# Substitutions in a minibinder against an Orbaceae YqcC-like domain-containing protein

Target, a YqcC-like domain-containing protein from Orbaceae: MNNFNQQFSQLLNDIEQEMQRIGLWQVVPPKPDAFLSEQPFAIDTMHSYQWLQWIFLPRMRAIIDANGDIPRNFSLHPYFEECLKEDMQVIIFLQLIKKLDELVKA

Starting minibinder, 87 residues: SLSKKEKEVIEALYQVSFYVEYLNKVGISKKRIIKDFIEGAKEIQKIIGDEDIIDIDIDELKNIKSKKEIKKVAKKYFELGEKLLNQ

In silico complex, binder last:
């Protein structure tokens, strides 16, 4: 696994651990219909942190497991900051999302 | 007629079954799928509590060795939901 994919994978792990620490990580999946969204971030069927856990993380990890190229055409931090700005417990989580965006743009 | 808890168990069976199939299609590793499958199964056990609704076999999940077996056991969970719904 190349250096970029190693750093990206570690950030995903750090994000998962932080979501578990602050209570955003769920154990029961969303209803099947939630996965049928055609909107960005599944905004019509999922909370931001659900889209991250149930759609984004598995898709990125599948690419990493195949030693593939992570897409460089996304930016997550603005969306998550807007969705979660009223929650003081998410400061570290948002910092990790920002690091992910910075890694993709570098 | 179905109790509230029975409806919750049926719904959880469908949700876990669907998501395991989703992960299998996405192409993540068997190890990650099995881990998530076990976590979902344990949550179903928690919903069941002491009631005699169904038996969830965690050891069966720990012994899965292939994506073909993942699909088979996920289908078993869906079929359990169908059985409860229709009884």

The target site had a proline-rich stretch from Val27 to Phe35 and a helical face running from Trp54, Ile55 and Pro58 to a charged edge at Arg59, Arg61 and Asp65. Binder helix 1 lay across both. The following loop and Arg32 of helix 2 met the charged edge, while binder Glu43 rested on target Val27 and Val28.

All structures and outcomes here came from computational prediction, and none was measured in an assay. Each mutant was made from, and compared with, the best design so far, called the parent.

## The Trp54 patch and the binder's periphery

Mutant 1 combined Y19F and R32S. Binder Tyr19, in helix 1, had rested on target Pro29, Phe35 and Trp54, and binder Arg32 had lain against target Arg61 despite their like charges. The mutant was predicted to bind more weakly. Phe19 kept the same partners, but Ser32 made no lasting contact, and binder Ser29 lost its backbone hydrogen bond to target Asp65. Shortening residue 32 may have loosened this edge, although the two substitutions were not separated here.

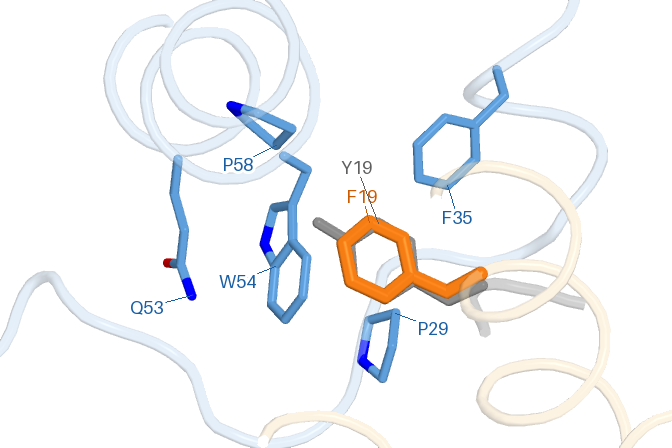
Y19F near target Pro29, Phe35 and Trp54, with the old side chain gray, the new one orange and target residues blue. Dashes in these pictures mark polar contacts in a single prediction; a bond that most other predictions lack is treated as absent in the text.

Mutant 2 carried L85E in helix 4, where the leucine had no regular contact with the target. Computed binding went up, and this became the parent. Glu85 did not engage the target either, so the contacts did not explain the gain.

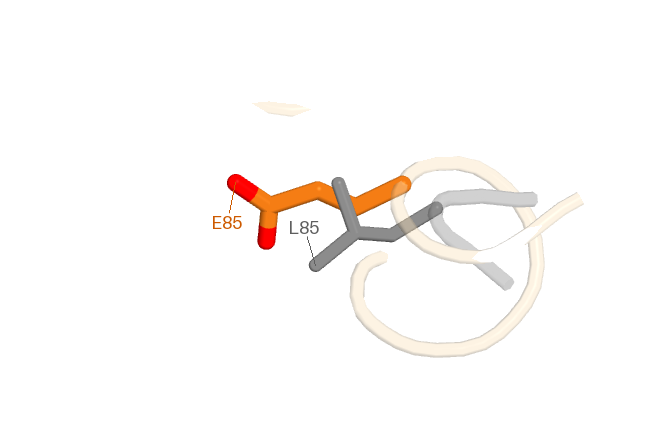
L85E, with no target residue close enough to be drawn.

## The end of helix 1 and the adjoining loop

Mutant 3 made the substitution V26I at the end of helix 1, where valine had leaned on target Arg59. It was predicted to bind worse. Ile26 reached target Pro58 as well as Arg59, and binder Ile28 picked up target Ala62. The added contacts did not account for the loss, though two nearby isoleucines may have fitted awkwardly against the target helix.

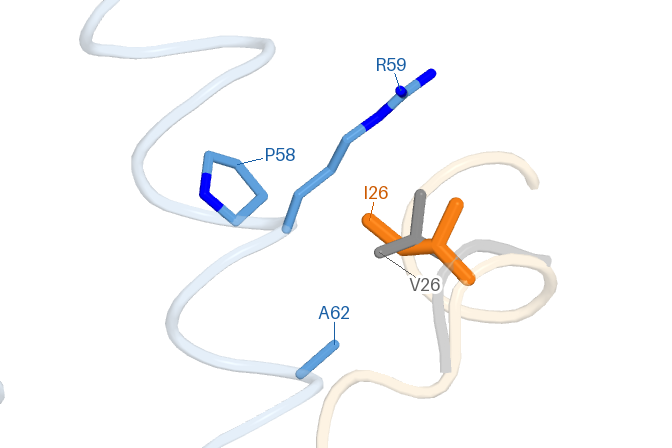
V26I beside target Pro58, Arg59 and Ala62.

Mutant 4 joined Y19F, V26Q and R32E. In the parent, Tyr19 covered target Pro29, Phe35 and Trp54, Val26 touched target Arg59, and Arg32 sat near target Arg61. Computed binding fell sharply. The binder could not be placed reliably, which left no new contacts to read. Glutamate might have seemed a natural partner for Arg61, but it could also have been repelled by target Asp65.

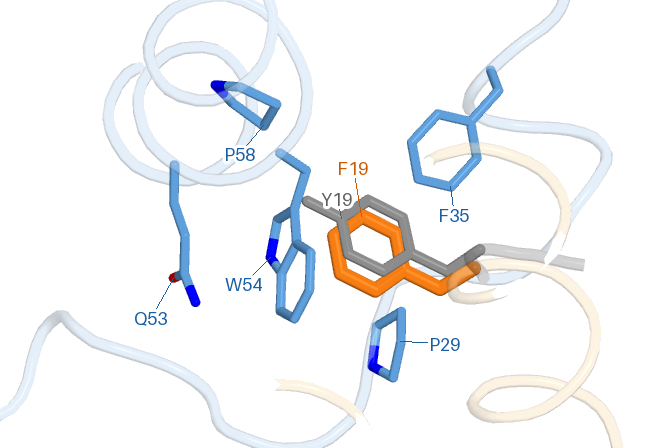
Y19F among target Pro29, Phe35, Trp54 and Pro58.

Mutant 5 paired V26I with I28A. Val26 had contacted target Arg59, and Ile28, in the binder loop, had lain against target Pro58 and Arg61. This mutant was predicted to bind far more tightly, and both substitutions joined L85E in the parent. Ile26 again spanned Pro58 and Arg59, Ala28 only grazed target Ala62, and binder Arg32 now reached target Asp65.

The sole difference from mutant 3 was I28A, so the small residue was favorable in the prediction when Ile26 was present. Trimming the loop probably let Ile26 settle on Pro58 and brought helix 2 closer to the charged edge. Whether alanine would also have helped beside Val26 was not tested.

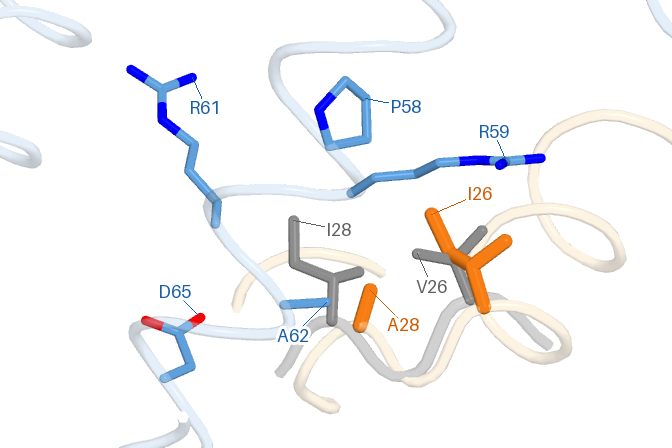
V26I and I28A against target Pro58, Arg59, Arg61, Ala62 and Asp65.

Mutant 6 introduced G27I in the loop, where glycine had just brushed target Ala62. The substitution was computed to be strongly unfavorable, and no dependable bound arrangement emerged. Glycine permits backbone angles that a β-branched residue resists, so isoleucine may have distorted the turn or crowded the target helix.

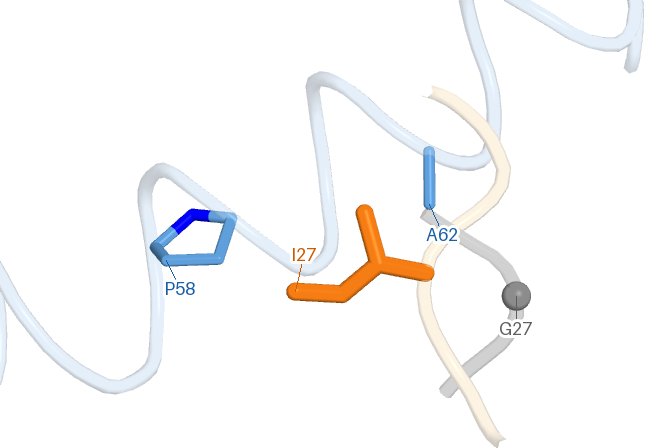
G27I laid onto the parent's pose, near target Pro58 and Ala62.

## The proline-rich stretch and the charged edge

Mutant 7 tested Y19F alone, at the ring that sat on target Pro29, Phe35 and Trp54. Predicted binding was about the same, and the parent kept tyrosine. Phe19 held the same partners, suggesting that this nonpolar patch used the ring and had little need of the hydroxyl. That also made the accompanying substitutions likelier causes of the losses in mutants 1 and 4, although their parents differed.

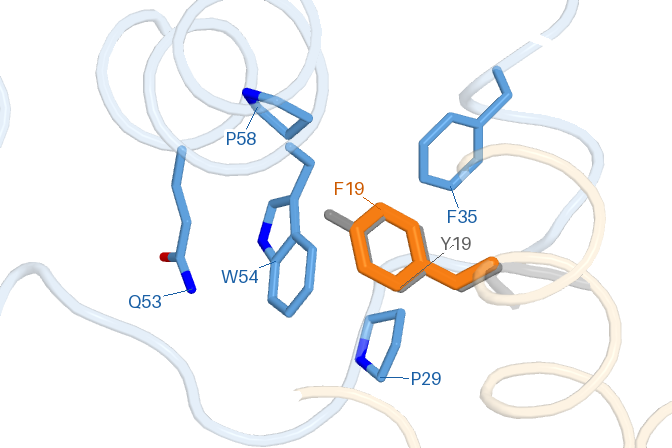
Y19F facing target Pro29, Phe35 and Trp54.

Mutant 8 combined Q15V and F18M in helix 1 with E43W in helix 2. Gln15 had touched target Val28, Pro30 and Lys31 and hydrogen bonded to the backbone of Pro29. Phe18 had covered target Pro32 and Phe35, and Glu43 had met target Val27 and Val28. The mutant was predicted to bind much worse. On the target, Val15 touched only Pro29, Met18 only Pro32, and Trp43 only Val28. Thinner packing and the missing hydrogen bond were plausible causes, but no single substitution could be blamed.

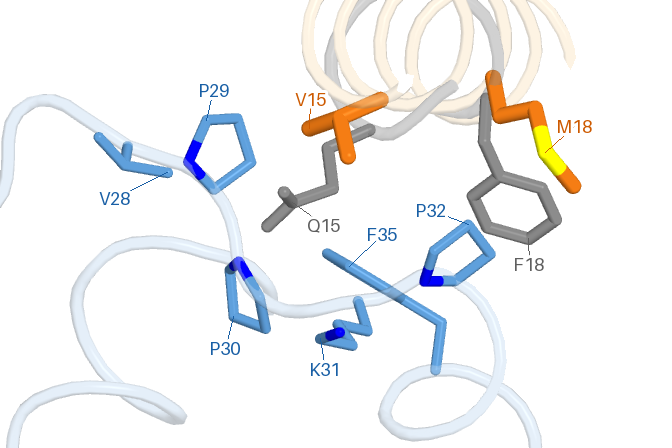
Q15V and F18M along target Val28 to Pro32 and Phe35.

Mutant 9 carried Q15L, R32D and E43D. Gln15 had hydrogen bonded to target Pro29, Arg32 had lain along target Arg61 and formed a salt bridge with Asp65, and Glu43 had rested on target Val27 and Val28. Computed binding dropped steeply, and the binder's placement was too uncertain to interpret. Leucine's side chain cannot hydrogen bond, and Asp32 would have set a negative charge near target Asp65. Either could have contributed.

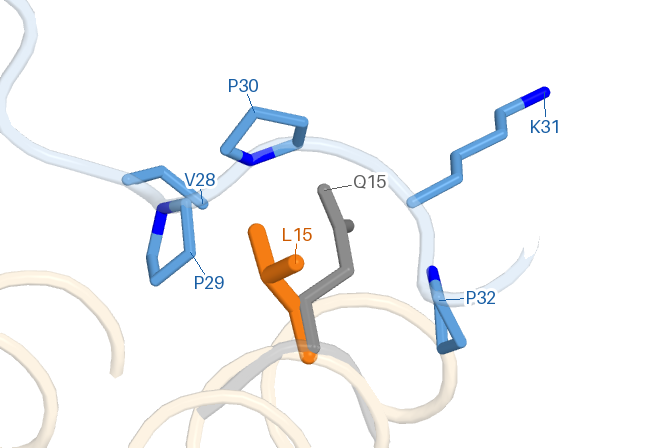
Q15L laid onto the parent's pose, beside target Val28 to Pro32.

Mutant 10 brought together Q15A, I26L and R32S. The old residues had held, respectively, the target loop around Pro29, target Pro58 and Arg59, and target Arg61 and Asp65. It was predicted to bind more weakly. Ala15 touched only Pro29, Leu26 kept only Pro58, and Ser32 had no stable partner. Binder Tyr22 also lost a hydrogen bond to target Arg59. The cost probably reflected polar links lost at several points.

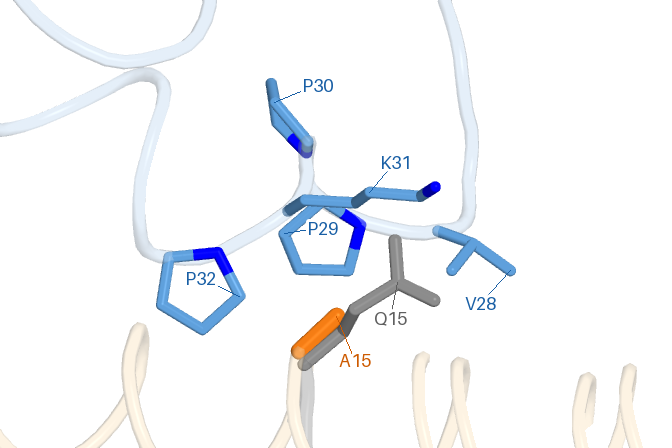
Q15A next to target Val28, Pro29, Pro30 and Lys31.

Mutant 11 contained Q15A, Y19F and R32E. These altered the glutamine bonded to target Pro29, the ring on the target's Trp54 patch, and the arginine paired with target Asp65. The combination was computed to be highly unfavorable. Phe19 preserved the ring contacts, but Ala15 only rested on Pro29, and Glu32 found no consistent partner. Since Y19F alone had been neutral, the loss likely arose at position 15, position 32 or both.

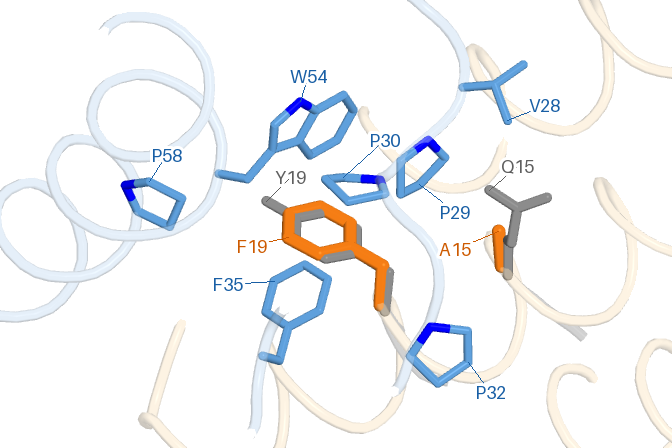
Y19F and Q15A with target Val28, Pro29, Pro30, Phe35 and Trp54.

## The loop beside target Ala62

Mutant 12 placed G27D at the loop glycine that had lightly touched target Ala62. Computed binding hardly moved, and the parent was retained. Asp27 made the same glancing contact. Glycine was therefore not essential, and the trouble with isoleucine more likely lay in its bulk or branching.

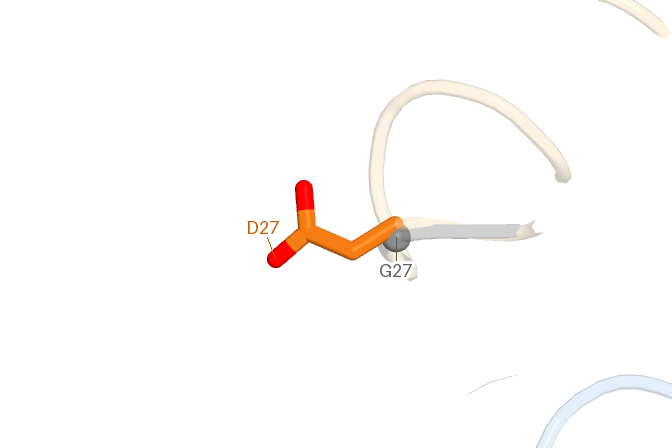
G27D, with no target residue near enough to be drawn.

## The contact face of helix 1

Mutant 13 paired Y14G with Y19H. Tyr14 had only skimmed target Pro32, whereas Tyr19 had sat on target Pro29, Phe35 and Trp54. Computed binding went down. Gly14 stayed marginally in touch with Pro32, and His19 kept Pro29 and Trp54 but lost Phe35. A smaller, more polar ring may have covered the patch poorly, and glycine may also have destabilized the helix.

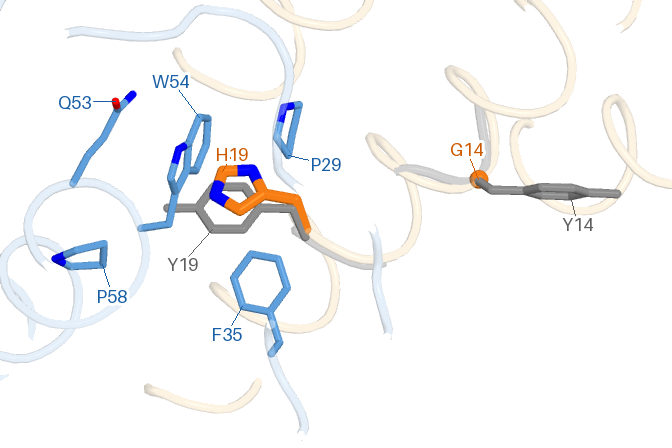
Y19H and Y14G, with target Pro29, Phe35, Trp54 and Pro58.

Mutant 14 combined Y19L, Y22D and I26E on successive turns of helix 1. Tyr19 had occupied the Trp54 patch, Tyr22 had contacted target Phe35 and Ile55 while hydrogen bonding to Arg59, and Ile26 had covered target Pro58 and Arg59. The mutant was predicted to bind far more weakly, with no trustworthy model of the complex. Removing two rings and putting carboxylates against largely nonpolar surface probably outweighed any attraction to Arg59.

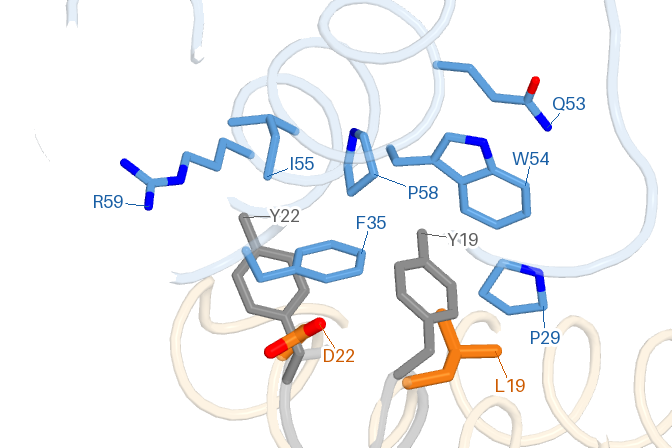
Y19L and Y22D laid onto the parent's pose, near target Phe35, Trp54, Ile55 and Arg59.

Mutant 15 carried F18G, Y19F and F78K. Phe18 had lain on target Pro32 and Phe35, Tyr19 had covered target Pro29, Phe35 and Trp54, and Phe78, in helix 4, had no persistent target contact. It was predicted to bind better, and all three substitutions entered the parent. Gly18 barely reached Pro32, while Phe19 added target Pro58 to its partners. Binder Gln15 gained packing against target Pro29 and lost it against Lys31. Removing the bulk at position 18 may have let helix 1 reseat, but neither F18G nor F78K was tested alone, so the gain belonged to the set.

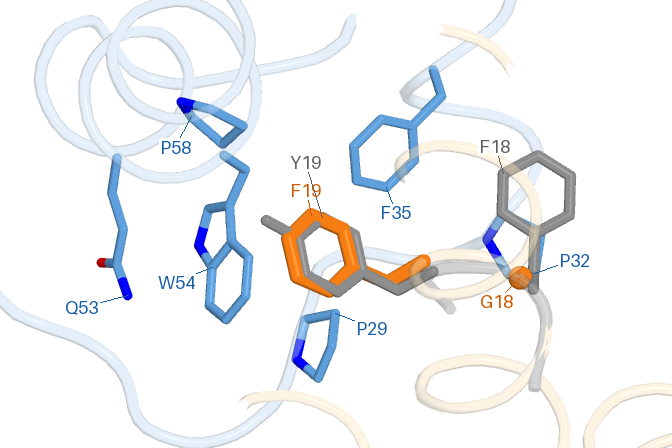
Y19F and F18G with target Pro29, Pro32, Phe35, Trp54 and Pro58.

Mutant 16 made the substitution Q15E. Glutamine had contacted target Val28, Pro29 and Pro30 and hydrogen bonded to the Pro29 backbone. Predicted binding was essentially unchanged, and the parent kept Gln15. Glu15 still touched Val28 and Pro29 but lost Pro30 and the hydrogen bond. The length and shape of this side chain may therefore have mattered more than the bond.

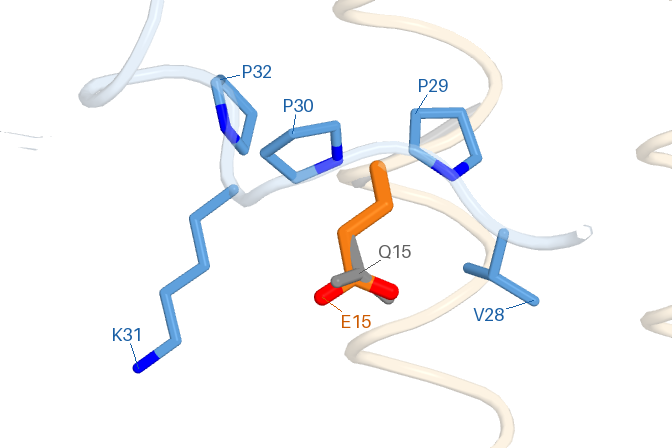
Q15E alongside target Val28, Pro29 and Pro30.

## The whole interface

The best design overall was mutant 15, which carried F18G, Y19F, V26I, I28A, F78K and L85E. It was predicted to bind far more tightly than the starting design, and its interface was modelled with confidence.

Final sequence: SLSKKEKEVIEALYQVSGFVEYLNKIGASKKRIIKDFIEGAKEIQKIIGDEDIIDIDIDELKNIKSKKEIKKVAKKYKELGEKLENQ

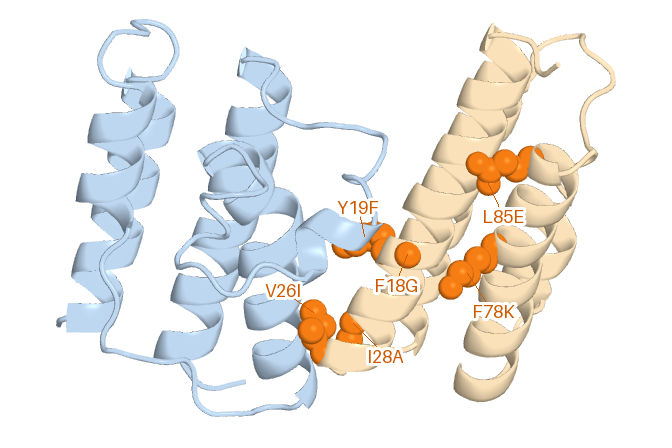
The final complex, with the target pale blue, the binder pale orange and side chains that differ from the start as orange spheres.

The predictions favored a nonpolar ridge on binder helix 1. Position 19 suited phenylalanine or tyrosine over target Pro29, Phe35 and Trp54. Binder Tyr22 met target Phe35, Ile55 and Arg59, while binder Leu23, which was never varied, covered target Pro58. Isoleucine at 26 was favored with a small alanine at 28, but not with a second isoleucine there.

At the flanks, the predictions favored glutamine or the similarly shaped glutamate at binder position 15, against target Val28 and Pro29. They also favored arginine at 32, which paired with target Asp65 despite nearby Arg61. Binder Ser29 hydrogen bonded to the same aspartate, and binder Glu43 stayed on target Val27 and Val28. A ring at position 18 was dispensable in the final combination.

The clearest thing to avoid was a bulky, branched residue at binder position 27. Short or acidic residues at 32, nonpolar replacements at 15, and acids along the ridge also went with weaker predicted binding, though that evidence came only from combined substitutions.